# Nanobody recognition of an antibiotic biosynthesis monooxygenase

A surface that mixes carboxylates with alanines and prolines poses two chemical problems at once. Its small nonpolar side chains offer little to grip, and its charged groups are costly to bury without a polar partner. The site considered here, on an antibiotic biosynthesis monooxygenase from Gammaproteobacteria, is such a surface, formed mostly by helices with adjoining strands and loops.

Target sequence: MSAPDTPLVFYVKLQVKPERVQDWLDALHTLVDRMADEPAFVSCDLHRDAQDPTLFTLYERWNEASVEDFLAHQSTDYRAAYDALLPELLQRPREPQVLELLQSWR

Starting nanobody sequence: QVQLQESGGGLVQAGGSLRLSCAASGSIFSSNNFGWYRQAPGKEREFVATITSSGSTYYADSVKGRFTISRDNAKNTVYLQMNSLKPEDTAVYYCAVFVYRAEFPGTIDYYWGQGTQVTVSS

Co-folded model of the target and the binder:
């Protein structure tokens, strides 16, 4: 069993300005390509809402023991670059949630 | 509490230069990331440049090669050197600091200055 026993899970909602969707997707791809090289990275799924083409969600899984440990690794230059663009690209501040895995079915 | 004051704006002819300053009050200057943004009449505020606490910089494509962001931690001041100015650079320029809230992971509070006007005439 690798540690931690369950990944840390984040769910992030982003409402992107209609005219800036491609710009945001490009910025997101740049960010996630760098995050994917981090030792704790497990996965990041990007979805678009089926009814609202400007609403996106990220489902992120990380091998971190706690939210505190996760936050200790978030001071990276590429995160800062992405964060600096968000006021221009988003209609409103992003909405992050920390999730706890209760059960998986396969 | 963090307060930001921009200065150095003014009227300049195309091709000219200006240096903007952003003085930060408060105790947390050296640990925070800063950015410059601008808003032209009738347009939404847009990103210009950012500088991290470690000194890394990033620029909007429209200003790369012409603008340089820098910081002086001893003076609690962020600068924007603007060279080869064009009429399209006319805007109110705002300084911002990015504050990450540890108790709400992933949440960023952006604090904005009052802005300084830059006008580039042809």
């Amino acid at each position: 069993m690798s540690a931690p026993d369950t990944p840390l899970v984040f769910y992030v909602k982003l409402q992107v300005k209609p005219e800036r969707v491609q710009d945001w997707l490009d910025a997101l791809h740049t960010l996630v390509d760098r995050m994917a090289d981090e030792p704790a990275f497990v996965s990041c799924d990007l979805h678009r809402d089926a009814q609202d083409p400007t609403l996106f969600t990220l489902y992120e899984r990380w091998n971190e023991a706690s939210v505190e440990d996760f936050l200790a690794h978030q001071s990276t230059d590429y995160r800062a670059a992405y964060d600096a663009l968000l006021p221009e690209l988003l209609q409103r501040p992003r909405e992050p949630q920390v999730l706890e895995l209760l059960q998986s079915w396969r | 509490q963090v307060q930001l004051q921009e200065s150095g704006g003014g009227l300049v002819q195309a091709g000219g230069s200006l240096r903007l300053s952003c003085a930060a009050s408060g105790s947390i200057f050296s640990s925070n990331n800063f950015g410059w943004y601008r808003q032209a009449p009738g347009k939404e505020r847009e990103f210009v440049a950012t500088i991290t606490s470690s000194g890394s910089t990033y620029y909007a494509d429209s200003v790369k090669g012409r603008f340089t962001i820098s910081r002086d931690n001893a003076k609690n001041t962020v600068y924007l050197q603007m060279n080869s100015l064009k009429p399209e650079d006319t805007a109110v320029y705002y300084c911002a600091v990015f504050v990450y809230r540890a108790e709400f992971p992933g949440t960023i509070d952006y604090y904005w200055g009052q802005g300084t006007q830059v006008t580039v005439s042809s």

All structures and binding outcomes here are predictions about the interface, untested by experiment. Each mutant is made from the best design so far and compared with it, and mutated positions always belong to the binder.

## CDR2 and the helical surface around target D77

The first mutant combines N to Q at position 33, T to D at position 52 and T to V at position 107, and is predicted to bind far worse. The original residues, in CDR1, CDR2 and CDR3 respectively, make only glancing contacts: N33 with target A80, T52 with target D77 and A80, and T107 with target P96. The mutant cannot be placed reliably on the target. Repulsion between the new aspartate and target D77 is plausible, but the three effects cannot be separated.

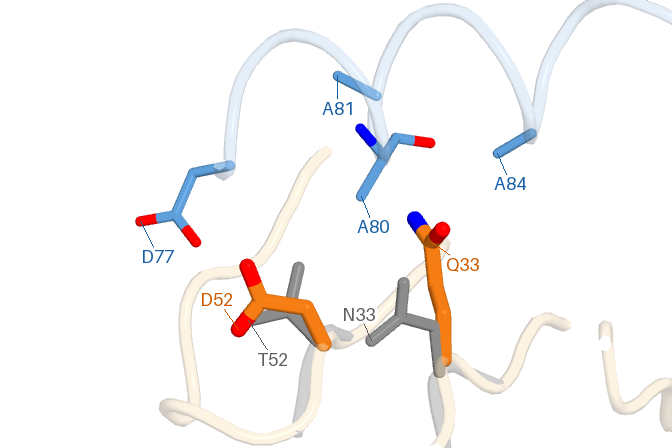
N to Q at position 33 and T to D at position 52, overlaid on the earlier pose near target D77, A80, A81 and A84, with old side chains gray, new ones orange and target residues blue. Dashes in these pictures mark polar contacts in a single prediction; a bond that most other predictions lack is treated as absent in the text.

With S to N at position 56, the modelled interaction gets much weaker. This CDR2 serine forms a hydrogen bond with target D77, whereas the mutant has no dependable binding geometry. Asparagine can also donate hydrogen bonds, so the short reach of the serine hydroxyl may be what suits this spot.

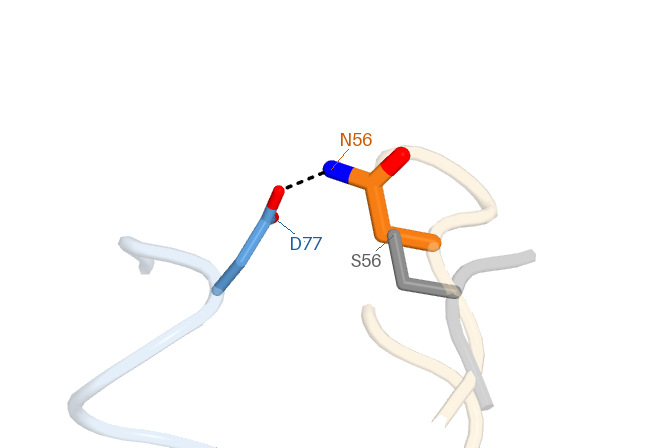
S to N at position 56, beside target D77.

Changing T to N at position 52 is predicted to diminish binding sharply. The threonine only grazes target D77 and A80, yet no convincing complex emerges with asparagine. Those light contacts do not explain so large a loss.

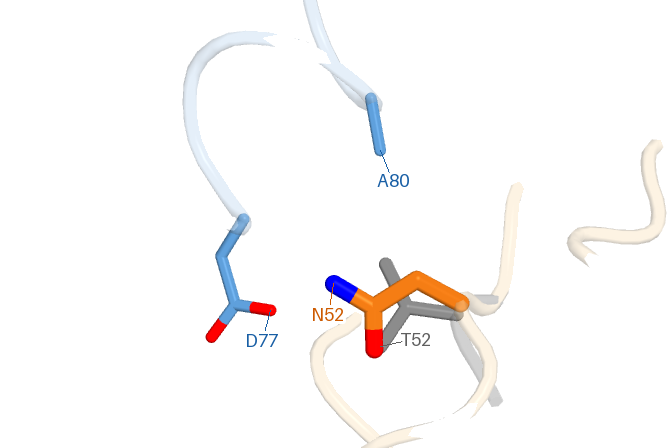
T to N at position 52, overlaid on the earlier pose near target D77 and A80.

The mutant with T to K at position 52 is also predicted to bind far worse. Lysine could in principle pair with target D77, but the model finds no reliable arrangement. Since both an amide and a cation fare badly, the position may need threonine's compact, branched shape.

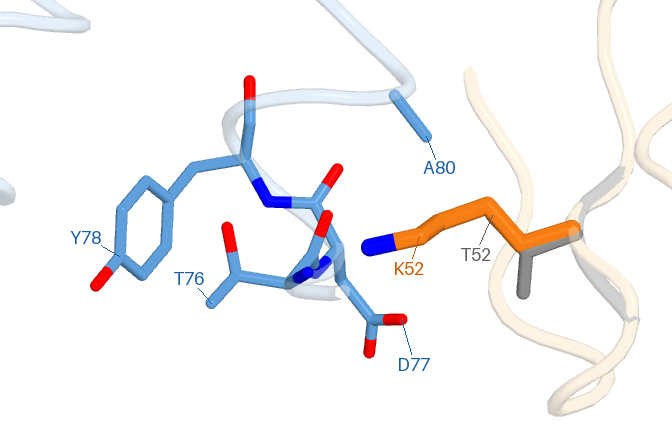
T to K at position 52, overlaid on the earlier pose near target T76, D77, Y78 and A80.

## The CDR3 tip and the target's strands

P to E at position 105 makes the modelled interaction much weaker. The CDR3 proline rests against target V67 and V98, and with glutamate the binder's placement becomes uncertain. A carboxylate probably suits this hydrophobic patch poorly, and losing the proline ring may also loosen the loop.

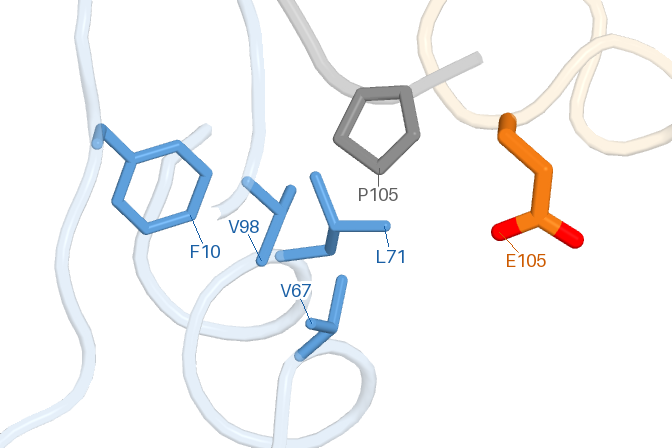
P to E at position 105, overlaid on the earlier pose among target F10, V67, L71 and V98.

T to A at position 107 is predicted to boost binding. Where threonine only brushes target P96, alanine sits snugly against the ring. The smaller, nonpolar side chain probably lets this part of CDR3 approach the strand more closely. The mutation is carried forward.

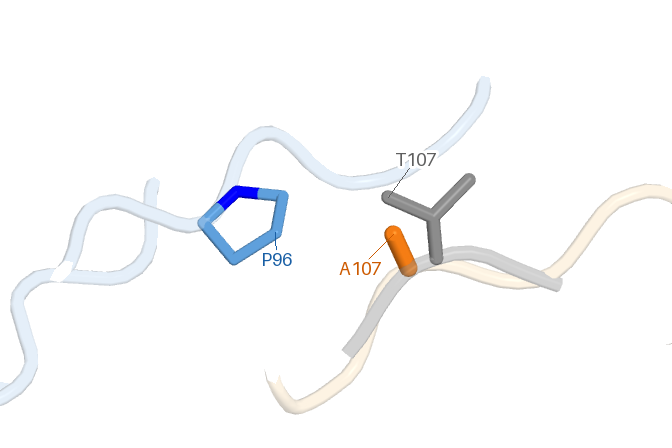
T to A at position 107, beside target P96.

## The CDR3 flanks and target D83, A84 and P87

Y to R at position 100 leaves predicted binding about the same. Tyrosine lies against target D83 and hydrogen-bonds to it, while arginine instead makes faint contact with target L71, Q74 and S75. Binder Y37 gains contact with target P87 and binder F98 with target D83, but binder S56 fits less closely against target D77. These changes may cancel out, and the best design so far keeps its tyrosine.

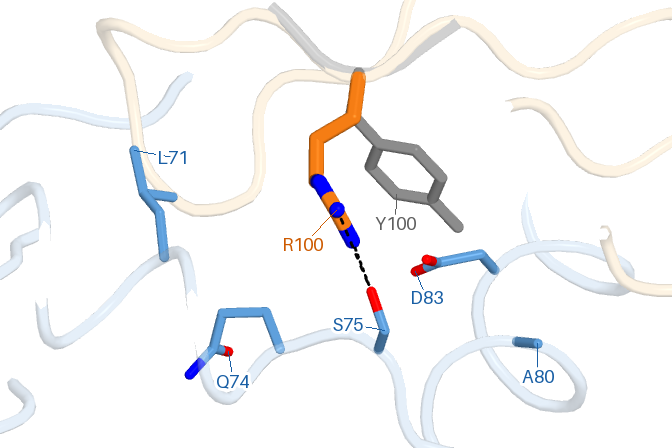
Y to R at position 100, with target L71, Q74, S75, A80 and D83.

With F to I at position 98, the nanobody is predicted to bind far worse. Both side chains cover target A84, and the only contact lost is the close fit of binder S56 against target D77. The smaller residue may alter how the binder sits in this background, but the local contacts do not account for the size of the effect.

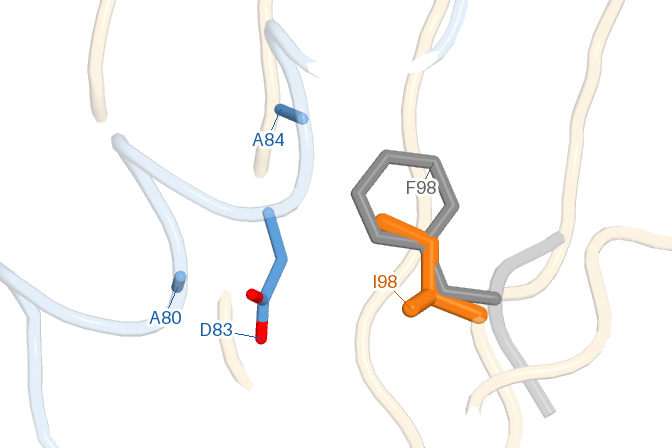
F to I at position 98, facing target A80, D83 and A84.

Combining S to D at position 54, Y to L at position 100 and Y to R at position 110 is predicted to diminish binding greatly. Beforehand, binder S54 skims target D77, binder Y100 hydrogen-bonds to target D83, and binder Y110 bonds to that residue's backbone while leaning on target P87. The mutant yields no trustworthy complex. Placing an acid near target D77 or removing either tyrosine could be responsible.

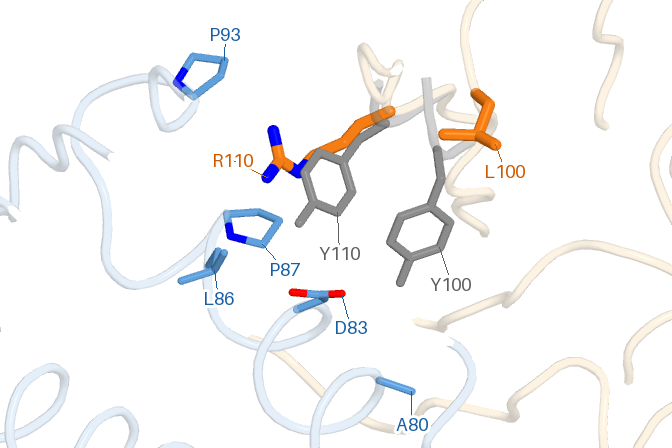
Y to R at position 110 and Y to L at position 100, overlaid on the earlier pose near target A80, D83, L86 and P87.

The next mutant carries T to S at position 50, Y to L at position 100 and F to L at position 104, and its modelled interaction is much weaker. It trims a CDR2 residue that meets target A84, removes the hydroxyl group of a tyrosine bonded to target D83, and replaces a ring at the fringe of target P96. Its position on the target is unresolved, and no single mutation can be blamed.

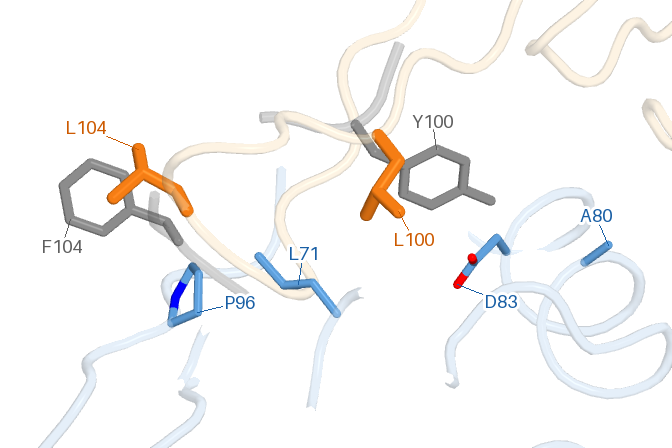
Y to L at position 100 and F to L at position 104, overlaid on the earlier pose near target L71, A80, D83 and P96.

F to D at position 98 is predicted to diminish binding severely. Phenylalanine provides a nonpolar cover for target A84, whereas aspartate gives no credible bound structure. The likely cost is burying a charge against a methyl group, close to the like charge of target D83.

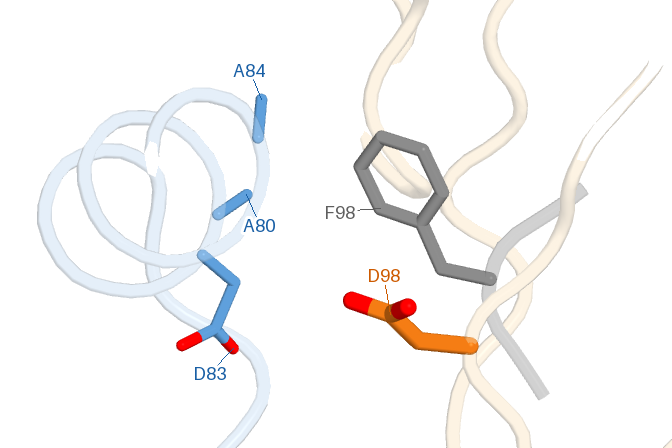
F to D at position 98, with target A80, D83 and A84.

Together, Y to N at position 58, A to P at position 102 and Y to F at position 110 make the modelled interaction far weaker. In CDR2, Y58 lies across target D77 and A81, while asparagine hardly reaches the latter. Binder P102 adds a faint contact with target V67 to alanine's with target L71. Binder F110 stays against target P87 but cannot hydrogen-bond to the backbone of target D83.

Elsewhere, binder F98 gains contact with target D83 and binder S56 loosens against target D77. The loss of either tyrosine could explain the outcome, though neither is isolated here.

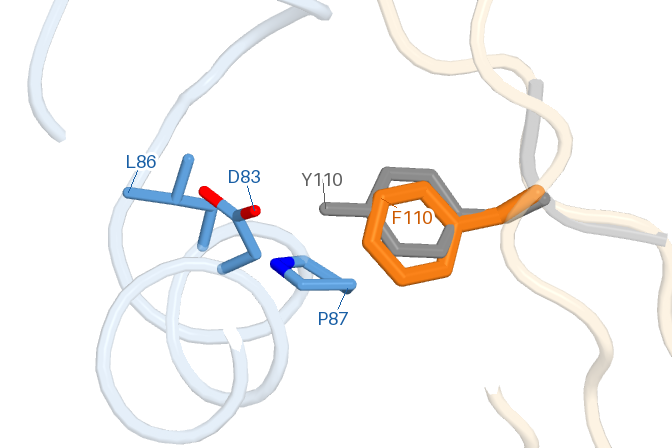
Y to F at position 110, beside target D83, L86 and P87.

The single mutant with Y to I at position 110 is predicted to bind worse. Isoleucine preserves the contact with target P87, which binder Y37 now also meets, but the hydrogen bond to the backbone of target D83 disappears. Nonpolar contact alone seems not to replace a tyrosine that offers both a ring and a hydroxyl.

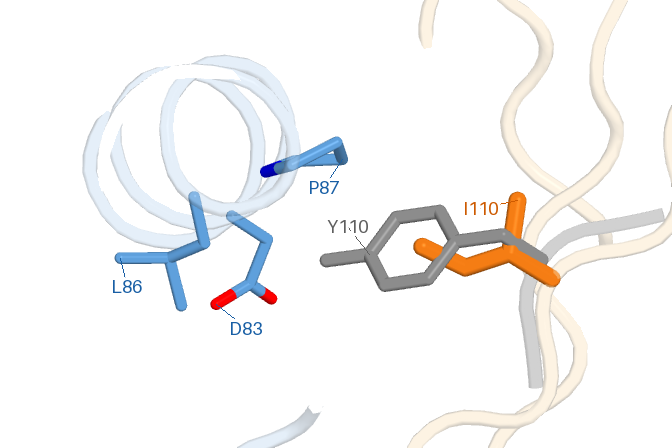
Y to I at position 110, beside target D83, L86 and P87.

Combining N to D at position 33, F to I at position 98 and Y to R at position 100 makes the modelled interaction stronger. Binder D33 remains at the edge of target A80, and binder I98 keeps target A84 covered. Binder R100 now forms a salt bridge with target D83 in place of tyrosine's hydrogen bond. Binder Y37 and I108 gain contacts with target P87 and R94 respectively, while binder S56 sits less tightly on target D77.

Neither CDR3 mutation helps alone, so their effects appear to depend on context. Binder D33 might orient the arginine or balance its charge, though the contacts do not establish this. All three mutations are carried forward.

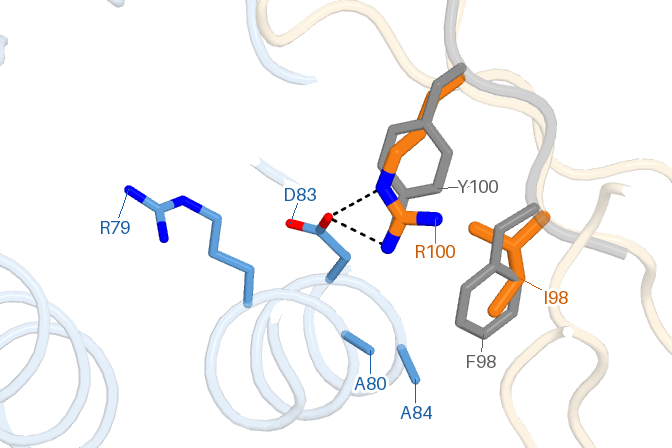
Y to R at position 100 and F to I at position 98, with target R79, A80, D83 and A84.

After I to K at position 98, the nanobody is predicted to bind much worse. Isoleucine rests on target A84, and the lysine mutant cannot be positioned with confidence despite the nearby acid of target D83. Taken with the aspartate result, this suggests that the position disfavors charge of either sign.

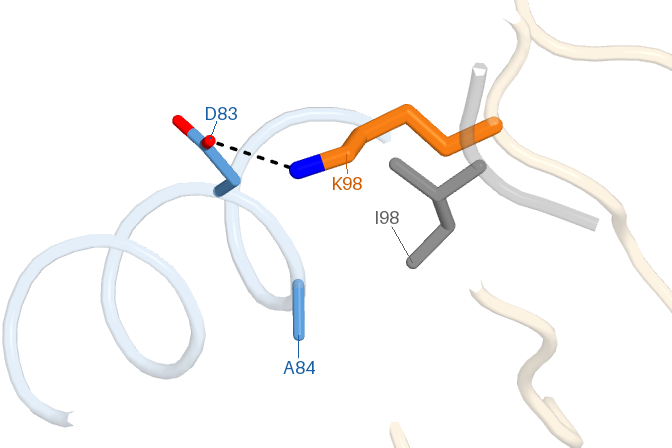
I to K at position 98, facing target D83 and A84.

D to M at position 33 is predicted to diminish binding greatly. Methionine makes fuller contact with target A80 than aspartate does, but binder Y37 loses its contact with target P87, as does binder I108 with target R94. This supports an indirect role for the aspartate, perhaps in organizing its neighbors, which extra local contact does not replace.

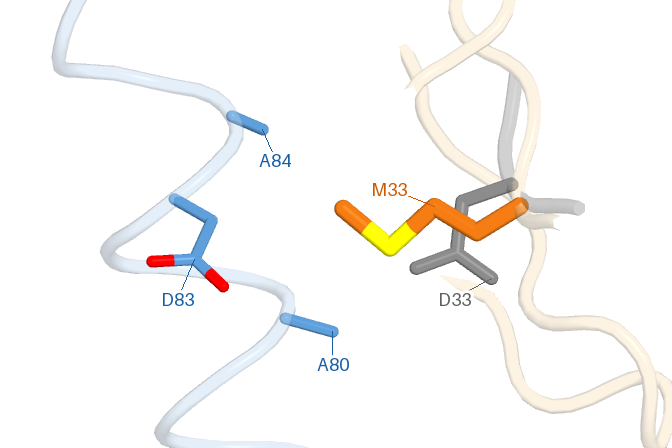
D to M at position 33, near target A80, D83 and A84.

## CDR3 beside target R94 and P96

With A to V at position 102, G to Y at position 106 and Y to K at position 110, the modelled interaction gets far weaker. In the best design so far, binder A102 lightly touches target L71, the backbone of binder G106 hydrogen-bonds to target R94, and binder Y110 engages target D83 and P87. No reliable complex is found for the mutant. A bulky ring may not fit where glycine does, but the other mutations could contribute too.

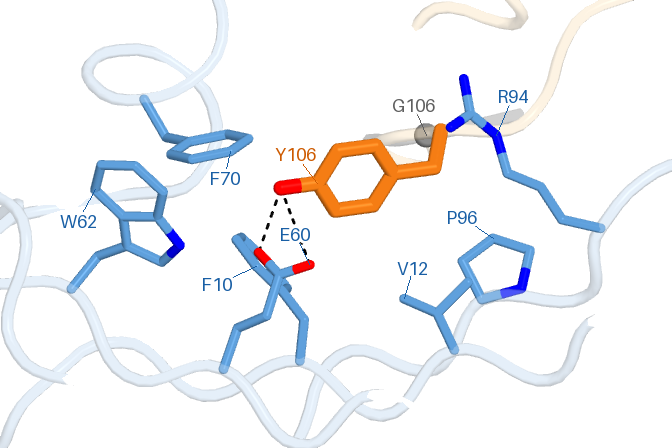
G to Y at position 106, among target F10, W62, F70, R94 and P96.

F to L at position 104 is predicted to boost binding. Phenylalanine has no consistent target contact in this background, whereas leucine settles against target P96, although binder I108 loses contact with target R94. The smaller aliphatic side chain probably fits the strand surface better. The mutation is kept, and its earlier appearance in a poorly performing triple mutant shows how little a combination reveals about each member.

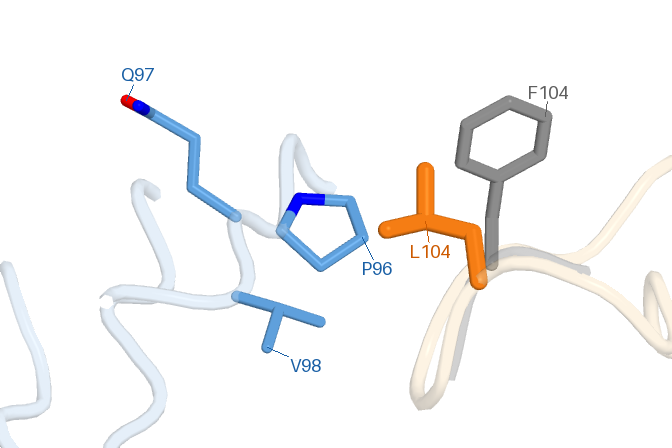
F to L at position 104, beside target P96, Q97 and V98.

## The interface as a whole

The best design overall carries N to D at position 33, F to I at position 98, Y to R at position 100, F to L at position 104 and T to A at position 107. It is predicted to bind far better than the starting nanobody, and its interface is modelled with confidence.

Final nanobody sequence: QVQLQESGGGLVQAGGSLRLSCAASGSIFSSNDFGWYRQAPGKEREFVATITSSGSTYYADSVKGRFTISRDNAKNTVYLQMNSLKPEDTAVYYCAVIVRRAELPGAIDYYWGQGTQVTVSS

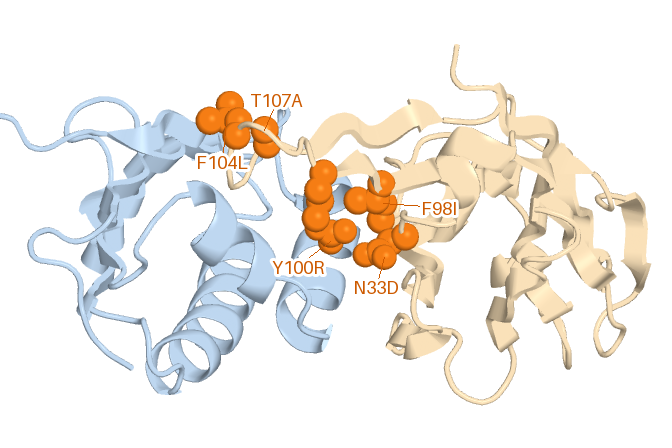
The whole final complex, with the target pale blue, the binder pale orange and side chains that differ from the start as orange spheres.

The predictions favor an uncharged, largely nonpolar cover for target A84, L85 and P87, supplied by binder T50, I98 and Y110 and the framework aromatics Y37, F47 and W112. At the target's strands, they favor modestly sized nonpolar residues. Binder L104 and A107 meet target P96, binder P105 nestles among target F10, V67, F70, L71 and V98, and binder G106 bonds through its backbone to target R94.

The target's acids are best served in these models by well-placed polar partners. Binder S56 and Y58 hydrogen-bond to target D77. Target D83 takes a salt bridge from binder R100, favored in the company of D33 and I98, and a hydrogen bond to its backbone from binder Y110. Binder E44 also pairs with target K17 while lying near the like charge of target E19, although no mutant tests the framework.

The predictions argue against charge at position 98, glutamate at position 105, methionine in place of binder D33, larger replacements for binder T52 or S56, and giving up the tyrosine at position 110. Overall, they favor closely fitted nonpolar surfaces, with hydrogen-bond donors and positive charge placed where they can reach the target's acids.